A nanobody against Fusibacter thioredoxin

The target was thioredoxin from Fusibacter: MIELSKENFQEEVISKNGLVIVDFFGDGCEPCKALMPEFEAIASEFNGKAHFGKLNTTAERKLAISQRVLGIPTVVFYKDGQRIAECTKEAANRQVIVENILKHL

The starting binder was a 117-residue nanobody: QVQLVESGGGLVQAGDSLRLSCAASGRTDGIYLMGWFRQAPGKERERVASIDVDGLGTDYADSVKGRFTISRDNAKRTLYLQMNTLKPEDTAVYYCAASDDNFETYWGQGTQVTVSS

Predicted structure:
């Protein structure tokens, strides 16, 4: 799983072929902290089938705004550089994330 | 801290226009993104349009491009959605949303739009 920033987002997400899943989180966000271990486990389960990244909205506020992130945690699904799905807050859970991955592989 | 109240929904015929309004009140400083979302029965809530509060950037779902226009009146703290050439598939509850710079999200209670063929 890669840490995303304004320096690598284009290469790792926008210009990346295939499915890229990004966890937008922030400092002091308790639901984000609860999600991260599950997101890492999912990333391990789909290793070699999809790409996974995380973005700290506290550190990369302008980048998060440019991606129209409504609230945190938000998991955004990119396919060939295009936003194809998102799930936010309570909808950002293991079941919903896995369902979206399987739908778009 | 932010309250959003939608209005302007109703029952219309295919091809008609409607204009939705969203009045924002409370502490609106720090809001960076506002938008319109909709939820049809049995479907997930989807983004229809969004607008940057500090910039001129707008974003639209592909299904509404060219038909819907989002706009803001900063003086009245009001968000609008002009919906032209309405189709039955536009039938949904429409929600106003705002996000602050801490990524906290505020939602209105929604307004029903029903488009009959």
């Amino acid at each position: 799983m890669i840490e995303l920033s304004k320096e690598n987002f284009q290469e790792e997400v926008i210009s990346k072929n295939g499915l890229v899943i990004v966890d937008f989180f922030g400092d002091g966000c308790e639901p984000c902290k609860a999600l991260m271990p599950e997101f890492e486990a999912i990333a391990s389960e789909f290793n070699g089938k999809a790409h996974f990244g995380k973005l700290n909205t506290t550190a990369e506020r302008k980048l998060a705004i440019s991606q129209r992130v409504l609230g945190i945690p938000t998991v955004v699904f990119y396919k060939d550089g295009q936003r194809i799905a998102e799930c936010t807050k309570e909808a950002a859970n293991r079941q919903v994330i896995v369902e979206n991955i399987l739908k778009h592989l | 801290q932010v309250q959003l109240v939608e209005s302007g929904g109703g029952l219309v015929q295919a091809g008609d226009s409607l204009r939705l309004s969203c009045a924002a009140s409370g502490r609106t400083d720090g809001i960076y993104l506002m938008g319109w979302f909709r939820q049809a029965p049995g479907k997930e809530r989807e983004r229809v349009a969004s607008i940057d509060v500090d910039g001129l950037g707008t974003d639209y779902a592909d299904s509404v491009k060219g038909r819907f226009t989002i706009s803001r009146d900063n003086a009245k703290r009001t968000l609008y959605l002009q919906m032209n050439t309405l189709k039955p598939e536009d039938t949904a509850v429409y929600y106003c949303a705002a996000s602050d710079d801490n990524f906290e999200t505020y939602w209105g209670q929604g307004t029903q739009v029903t488009v009959s063929s």

The site ran from the target's Thr57 across a helix bearing Arg61 and Ile65 into the loop from Arg68 to Ile72, with Arg83, Glu86 and Lys89 alongside. We number each chain sequentially, without an antibody scheme. All structures and outcomes here came from computation rather than measurement, and real binding may differ. Each candidate was compared with the incumbent, the best design up to that point.

1. Under F103Q, predicted affinity moved downward. The binder's Phe103, in CDR3, had rested against the target's Thr57, Ala64, Val69, Gly71 and Ile72. With glutamine, no reliable complex emerged, suggesting that a polar amide was a poor replacement for a ring on this largely nonpolar patch.

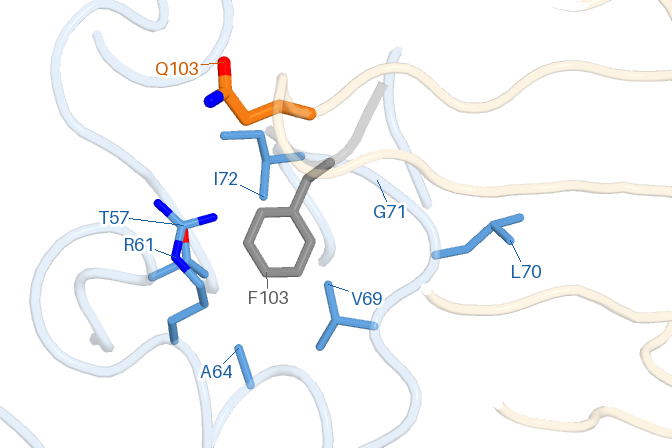
F103Q, laid onto the earlier design's pose near the target's Ala64, Val69 and Ile72, with the old side chain gray, the new one orange and target residues blue. In every panel, a dashed line is a polar contact in that particular model; the text counts only contacts that most of the models share.

2. D52I probably improved binding, according to the prediction. In CDR2, Asp52 had formed a salt bridge with the target's Arg68. Isoleucine gave that up but lay against both Arg68 and Ile65. Elsewhere, the binder's Asp101 and Phe103 gained contact with the target's Arg61 and its Thr58 backbone bonded to Arg68, while its Tyr32 lost a hydrogen bond. Nonpolar contact apparently outweighed the charge pair, and this candidate became the incumbent.

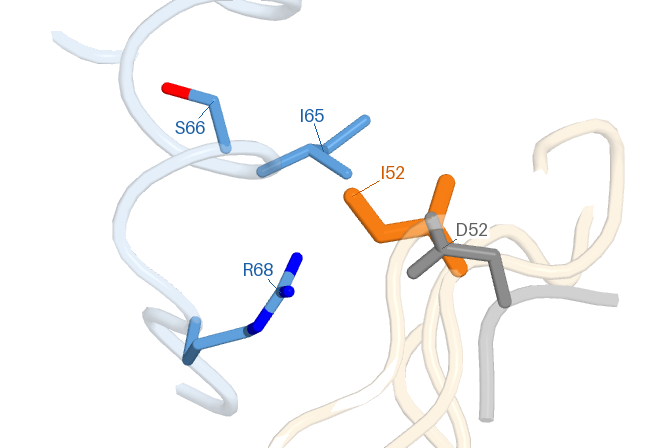
D52I beside the target's Ile65, Ser66 and Arg68.

3. The S99V variant's affinity was estimated to be far below the incumbent's. Ser99, in CDR3, had touched the target's Leu70 and hydrogen-bonded to its backbone. Valine has no hydroxyl to offer, which may be why this candidate found no dependable binding position.

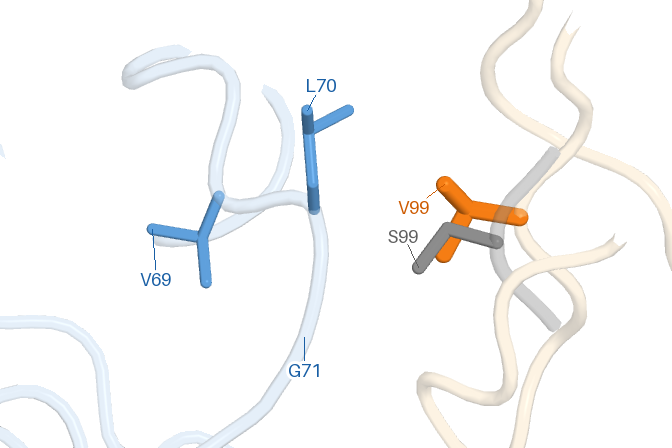
S99V with the target's Val69, Leu70 and Gly71.

4. For F103L, the predicted direction was steeply downward. The binder's Phe103 by now also reached the target's Arg61 and Ile65, and with leucine the complex could not be placed with confidence. Being hydrophobic was seemingly not enough without the ring's breadth.

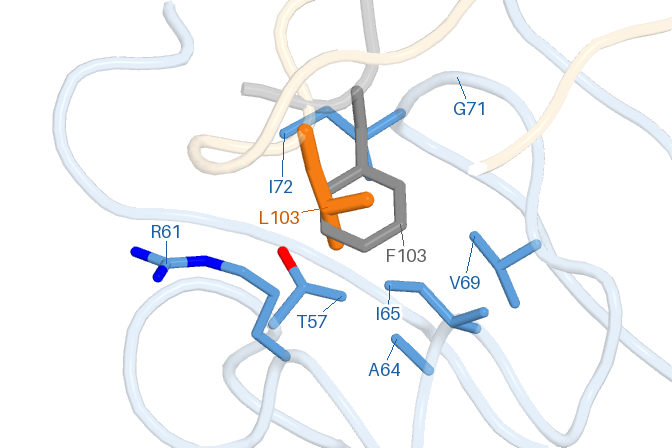
F103L among the target's Thr57, Arg61, Ile65, Val69 and Ile72.

5. Against the incumbent, L33Y was modelled as much weaker. Leu33, in CDR1, had nestled against the target's Arg68 and Leu70. Tyrosine gave no trustworthy structure, perhaps because its long, rigid side chain did not fit the space.

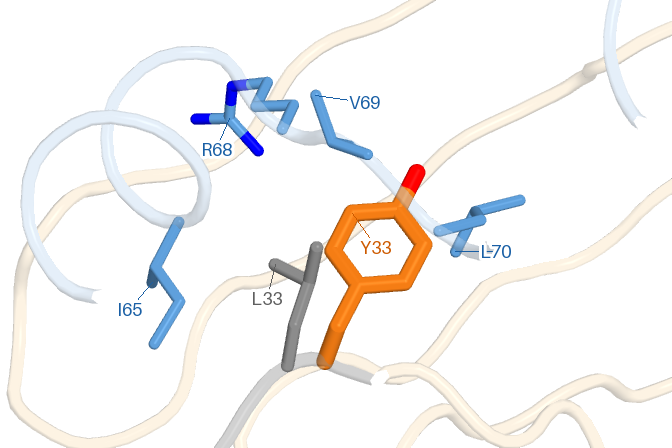
L33Y near the target's Ile65, Arg68 and Leu70.

6. Under Y32K, expected affinity rose. Tyr32, in CDR1, had leaned on the target's Arg61 and Ile65, whereas lysine kept only Ile65. The binder's Asp101 stopped packing against Arg61, and its Asn102 gained a hydrogen bond to that arginine. A slimmer side chain may have allowed this rearrangement. We carried Lys32 forward alongside Ile52.

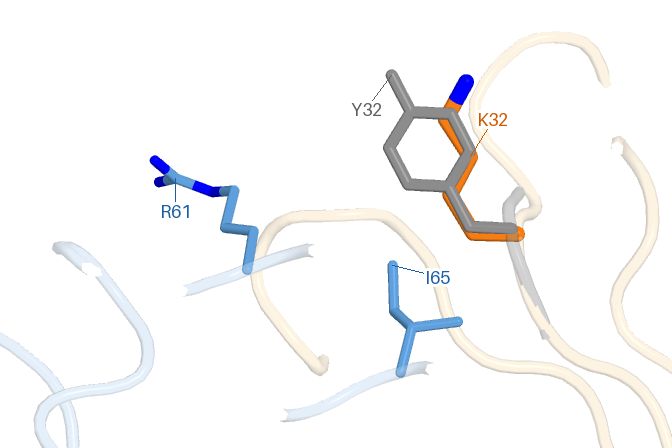
Y32K beside the target's Arg61 and Ile65.

7. G57S was predicted to improve binding. The binder's Gly57, in CDR2, had only grazed the target's Arg68. Serine hydrogen-bonded to it through both backbone and side chain, plausibly because arginine has several donors for nearby oxygens to engage. This candidate became the incumbent.

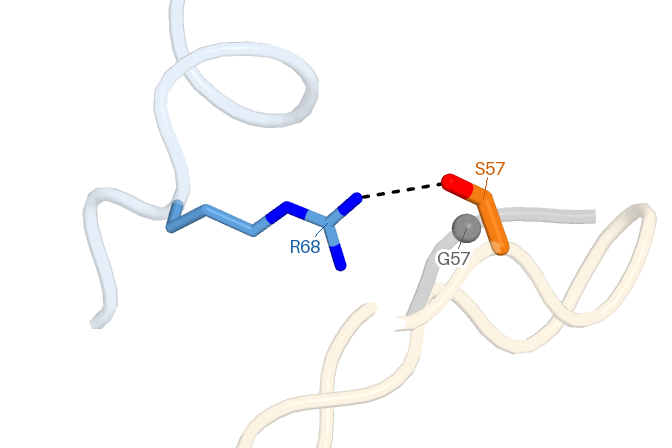
G57S next to the target's Arg68.

8. On this newer background, the S99V variant's affinity was estimated to be lower than the incumbent's. This time the binder's valine settled against the target's Ile65 and Leu70, but without serine's hydrogen bond to the Leu70 backbone. The added nonpolar contact apparently did not repay that loss.

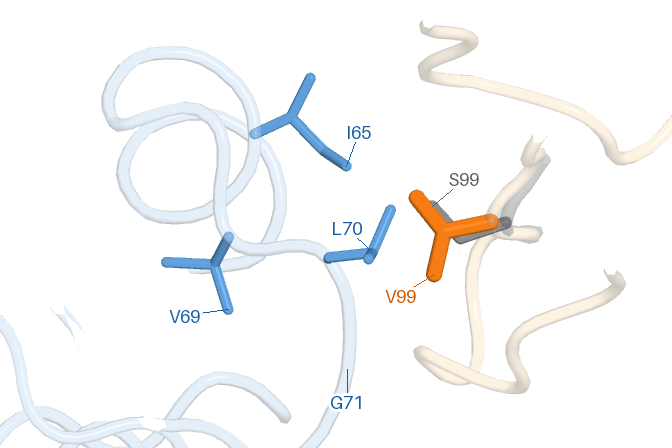
S99V with the target's Ile65, Val69, Leu70 and Gly71.

9. For T105S, the computed effect on binding pointed downward. Thr105, in CDR3, had hydrogen-bonded to the backbone of the target's Leu70. Serine still touched Leu70, now joined by the binder's Ala97, but bonded to the target's Lys89 instead. Threonine's methyl group may have kept the hydroxyl aimed at the more useful partner.

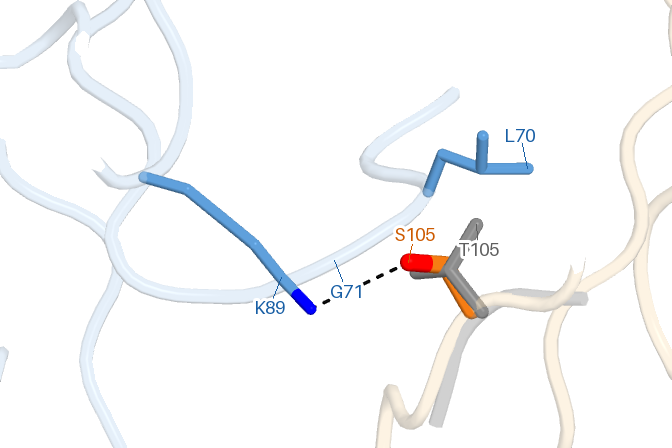
T105S near the target's Leu70, Gly71 and Lys89.

10. L56G and the incumbent were predicted to be about equivalent. Neither leucine nor glycine at this CDR2 position held a lasting contact with the target. The binder's Ile52 picked up the target's Ser66 with no evident benefit, and Leu56 stayed.

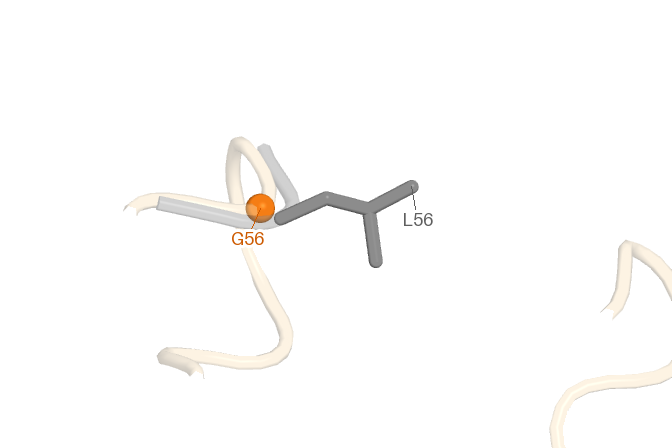
L56G, with no target residue close enough to be drawn.

11. Under F103L, now on a binder carrying Lys32 and Ser57, predicted affinity fell sharply. Leucine retained the target's Thr57, Arg61 and Ile65 but lost Ala64, Val69, Gly71 and Ile72. Despite a few new contacts elsewhere, the binder's Arg47 and Ser99 lost their bonds to the target's backbone, and its Ile52 left Ile65. The ring thus seemed to steady the wider interface.

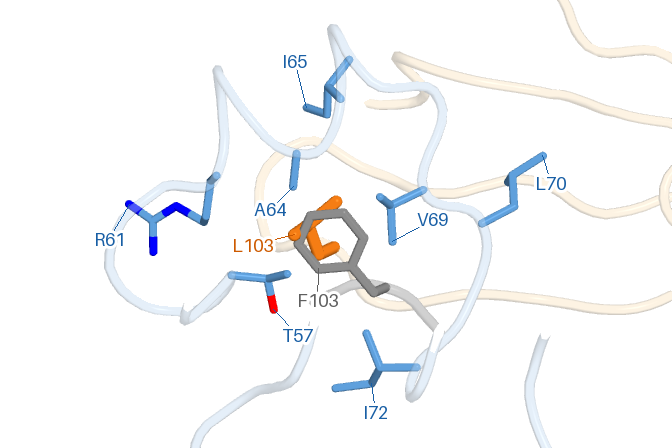
F103L among the target's Thr57, Arg61, Ile65, Val69 and Ile72.

12. I52E was expected to impair binding severely. The binder's glutamate restored a salt bridge with the target's Arg68 but gave up isoleucine's packing against Ile65 and Arg68. Hydrogen bonds to Arg68 from the binder's Arg47, Ser50 and Ser57 backbone also vanished, and new contacts with the target's Glu86 and Lys89 did not compensate. As with aspartate, an acid seemed to suit this spot less well than isoleucine.

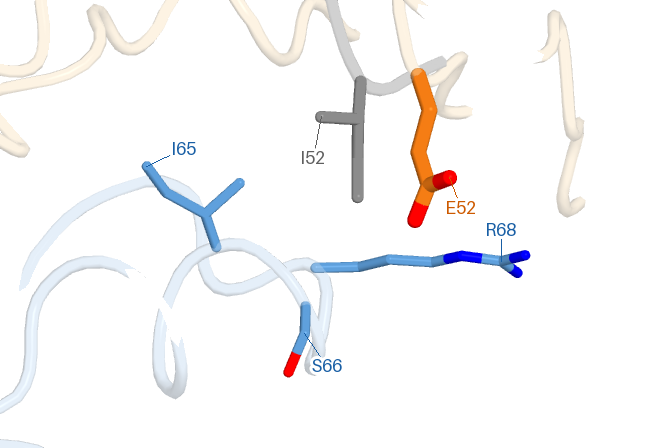
I52E beside the target's Ile65, Ser66 and Arg68.

13. The D101E variant's affinity was estimated to be close to the incumbent's. This CDR3 residue hydrogen-bonded to the target's Arg61 through its own backbone, so a longer side chain presumably mattered little. We kept Asp101.

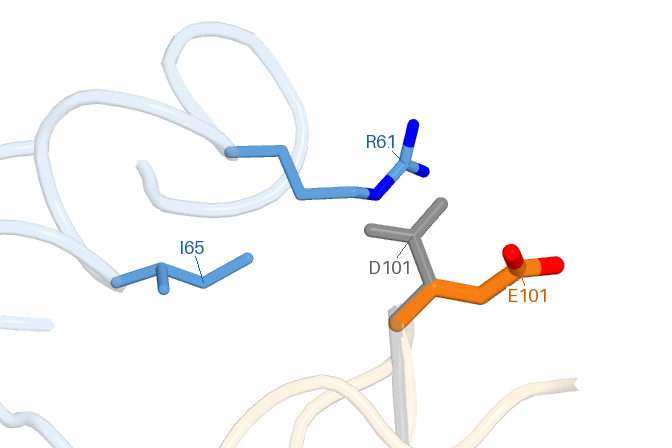
D101E near the target's Arg61 and Ile65.

14. For S50R, predicted binding went strongly downward. Ser50, in CDR2, had hydrogen-bonded to the target's Arg68, and the substitution left no credible docked arrangement. A bulky cation beside that arginine likely brought both crowding and repulsion.

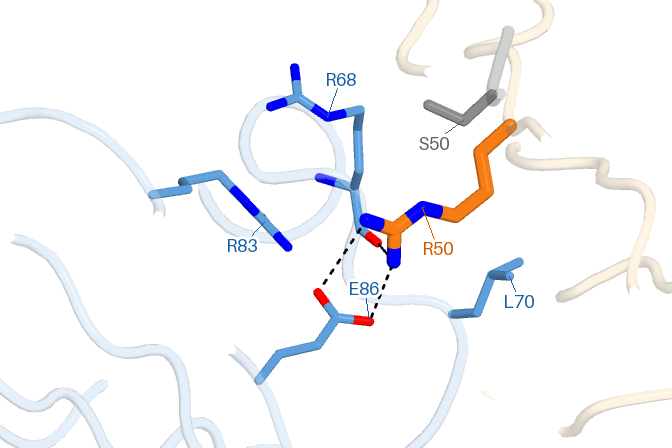
S50R with the target's Arg68, Leu70, Arg83 and Glu86.

15. Compared with the incumbent, S50G was modelled as far weaker. Glycine lost serine's bond to the target's Arg68 and made no steady contact of its own. The binder's Asp59 gained a salt bridge to Arg68, and its Leu33 reached the target's Ile65, without making up the deficit. Since glycine adds neither bulk nor charge, the hydroxyl itself appeared to matter.

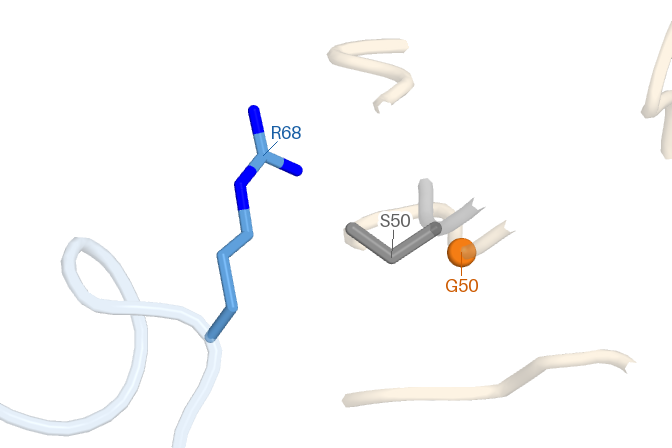
S50G next to the target's Arg68.

16. Under K32F, computed affinity dropped steeply. Phenylalanine touched the target's Ile65 just as lysine had, but the binder's Ser50 lost its bond to the target's Arg68. Both aromatics tried here trailed lysine, although the contacts did not fully explain so large a fall.

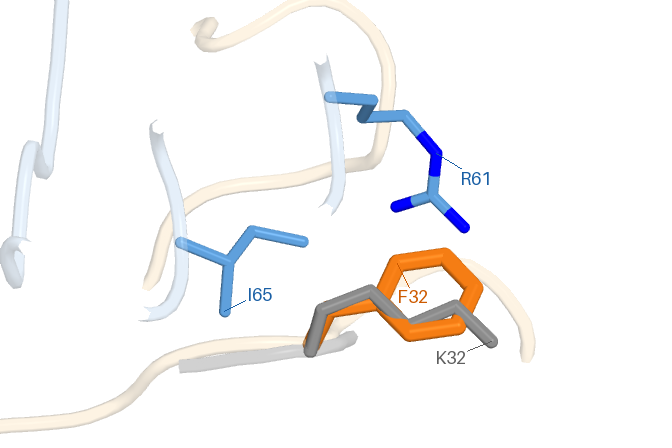
K32F beside the target's Arg61 and Ile65.

17. D101N was predicted to make little difference to binding. The binder's asparagine kept the backbone hydrogen bond to the target's Arg61 and also lay against that residue. The negative charge therefore looked dispensable, but with no clear gain Asp101 remained.

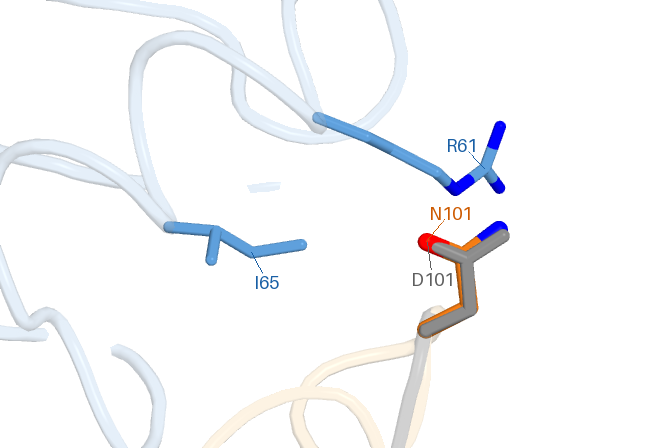
D101N near the target's Arg61 and Ile65.

18. The T58Y variant's affinity was estimated to be lower than the incumbent's. Threonine and tyrosine at this CDR2 position both merely brushed the target's Arg68, so the contacts left the decline unexplained.

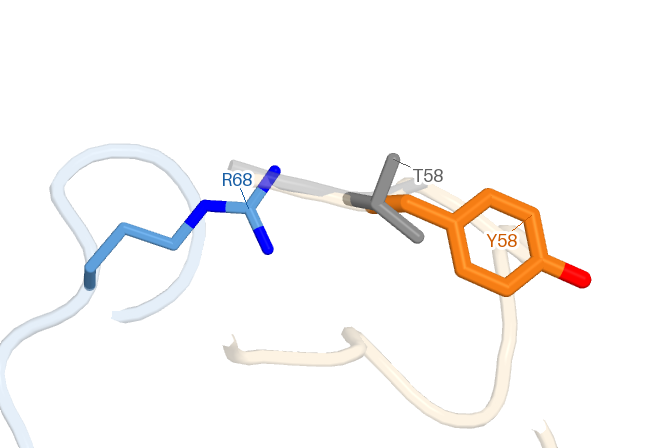
T58Y next to the target's Arg68.

The best design overall was candidate 7, carrying Y32K+D52I+G57S. It had a confidently modelled interface and was predicted to bind far better than the start.

Its sequence was: QVQLVESGGGLVQAGDSLRLSCAASGRTDGIKLMGWFRQAPGKERERVASIIVDGLSTDYADSVKGRFTISRDNAKRTLYLQMNTLKPEDTAVYYCAASDDNFETYWGQGTQVTVSS

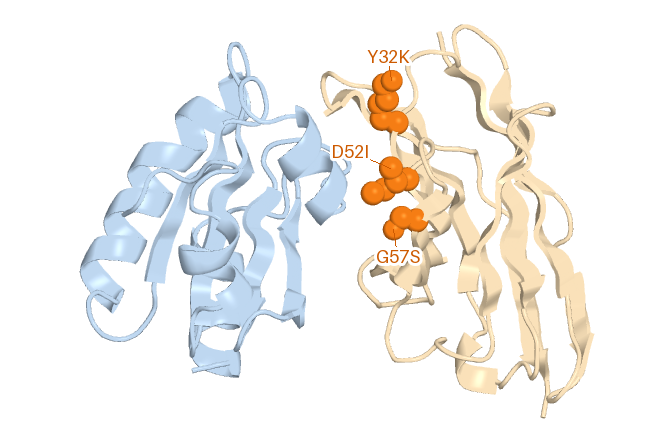
The whole final complex, with the target pale blue, the binder pale orange and the side chains that differ from the start as orange spheres.

So what did this target want? The predictions favored a broad aromatic ring at binder position 103, covering the patch around the target's Ala64, Val69 and Ile72. They favored serine at binder position 99 and threonine at 105, both hydrogen-bonding to the backbone of the target's Leu70. That leucine was also enclosed by the binder's Leu33 and framework residues Phe37 and Trp107, the latter two never varied.

Around the target's Arg68, the predictions favored small hydroxyls at binder positions 50 and 57. Against the target's Ile65, they favored nonpolar isoleucine at 52 and flexible lysine at 32. The binder's Arg47 and Asp59 formed salt bridges with the target's Glu86 and Arg83 respectively, though their worth went untested. Binder positions 56 and 101 tolerated the substitutions tried.

The changes to avoid, by these predictions, were replacing the ring at binder position 103, removing the hydroxyls at 50 or 99, trimming Thr105 to serine, and placing aromatics at 32, tyrosine at 33 or 58, or an acid at 52, however inviting a salt bridge to the target's Arg68 looked.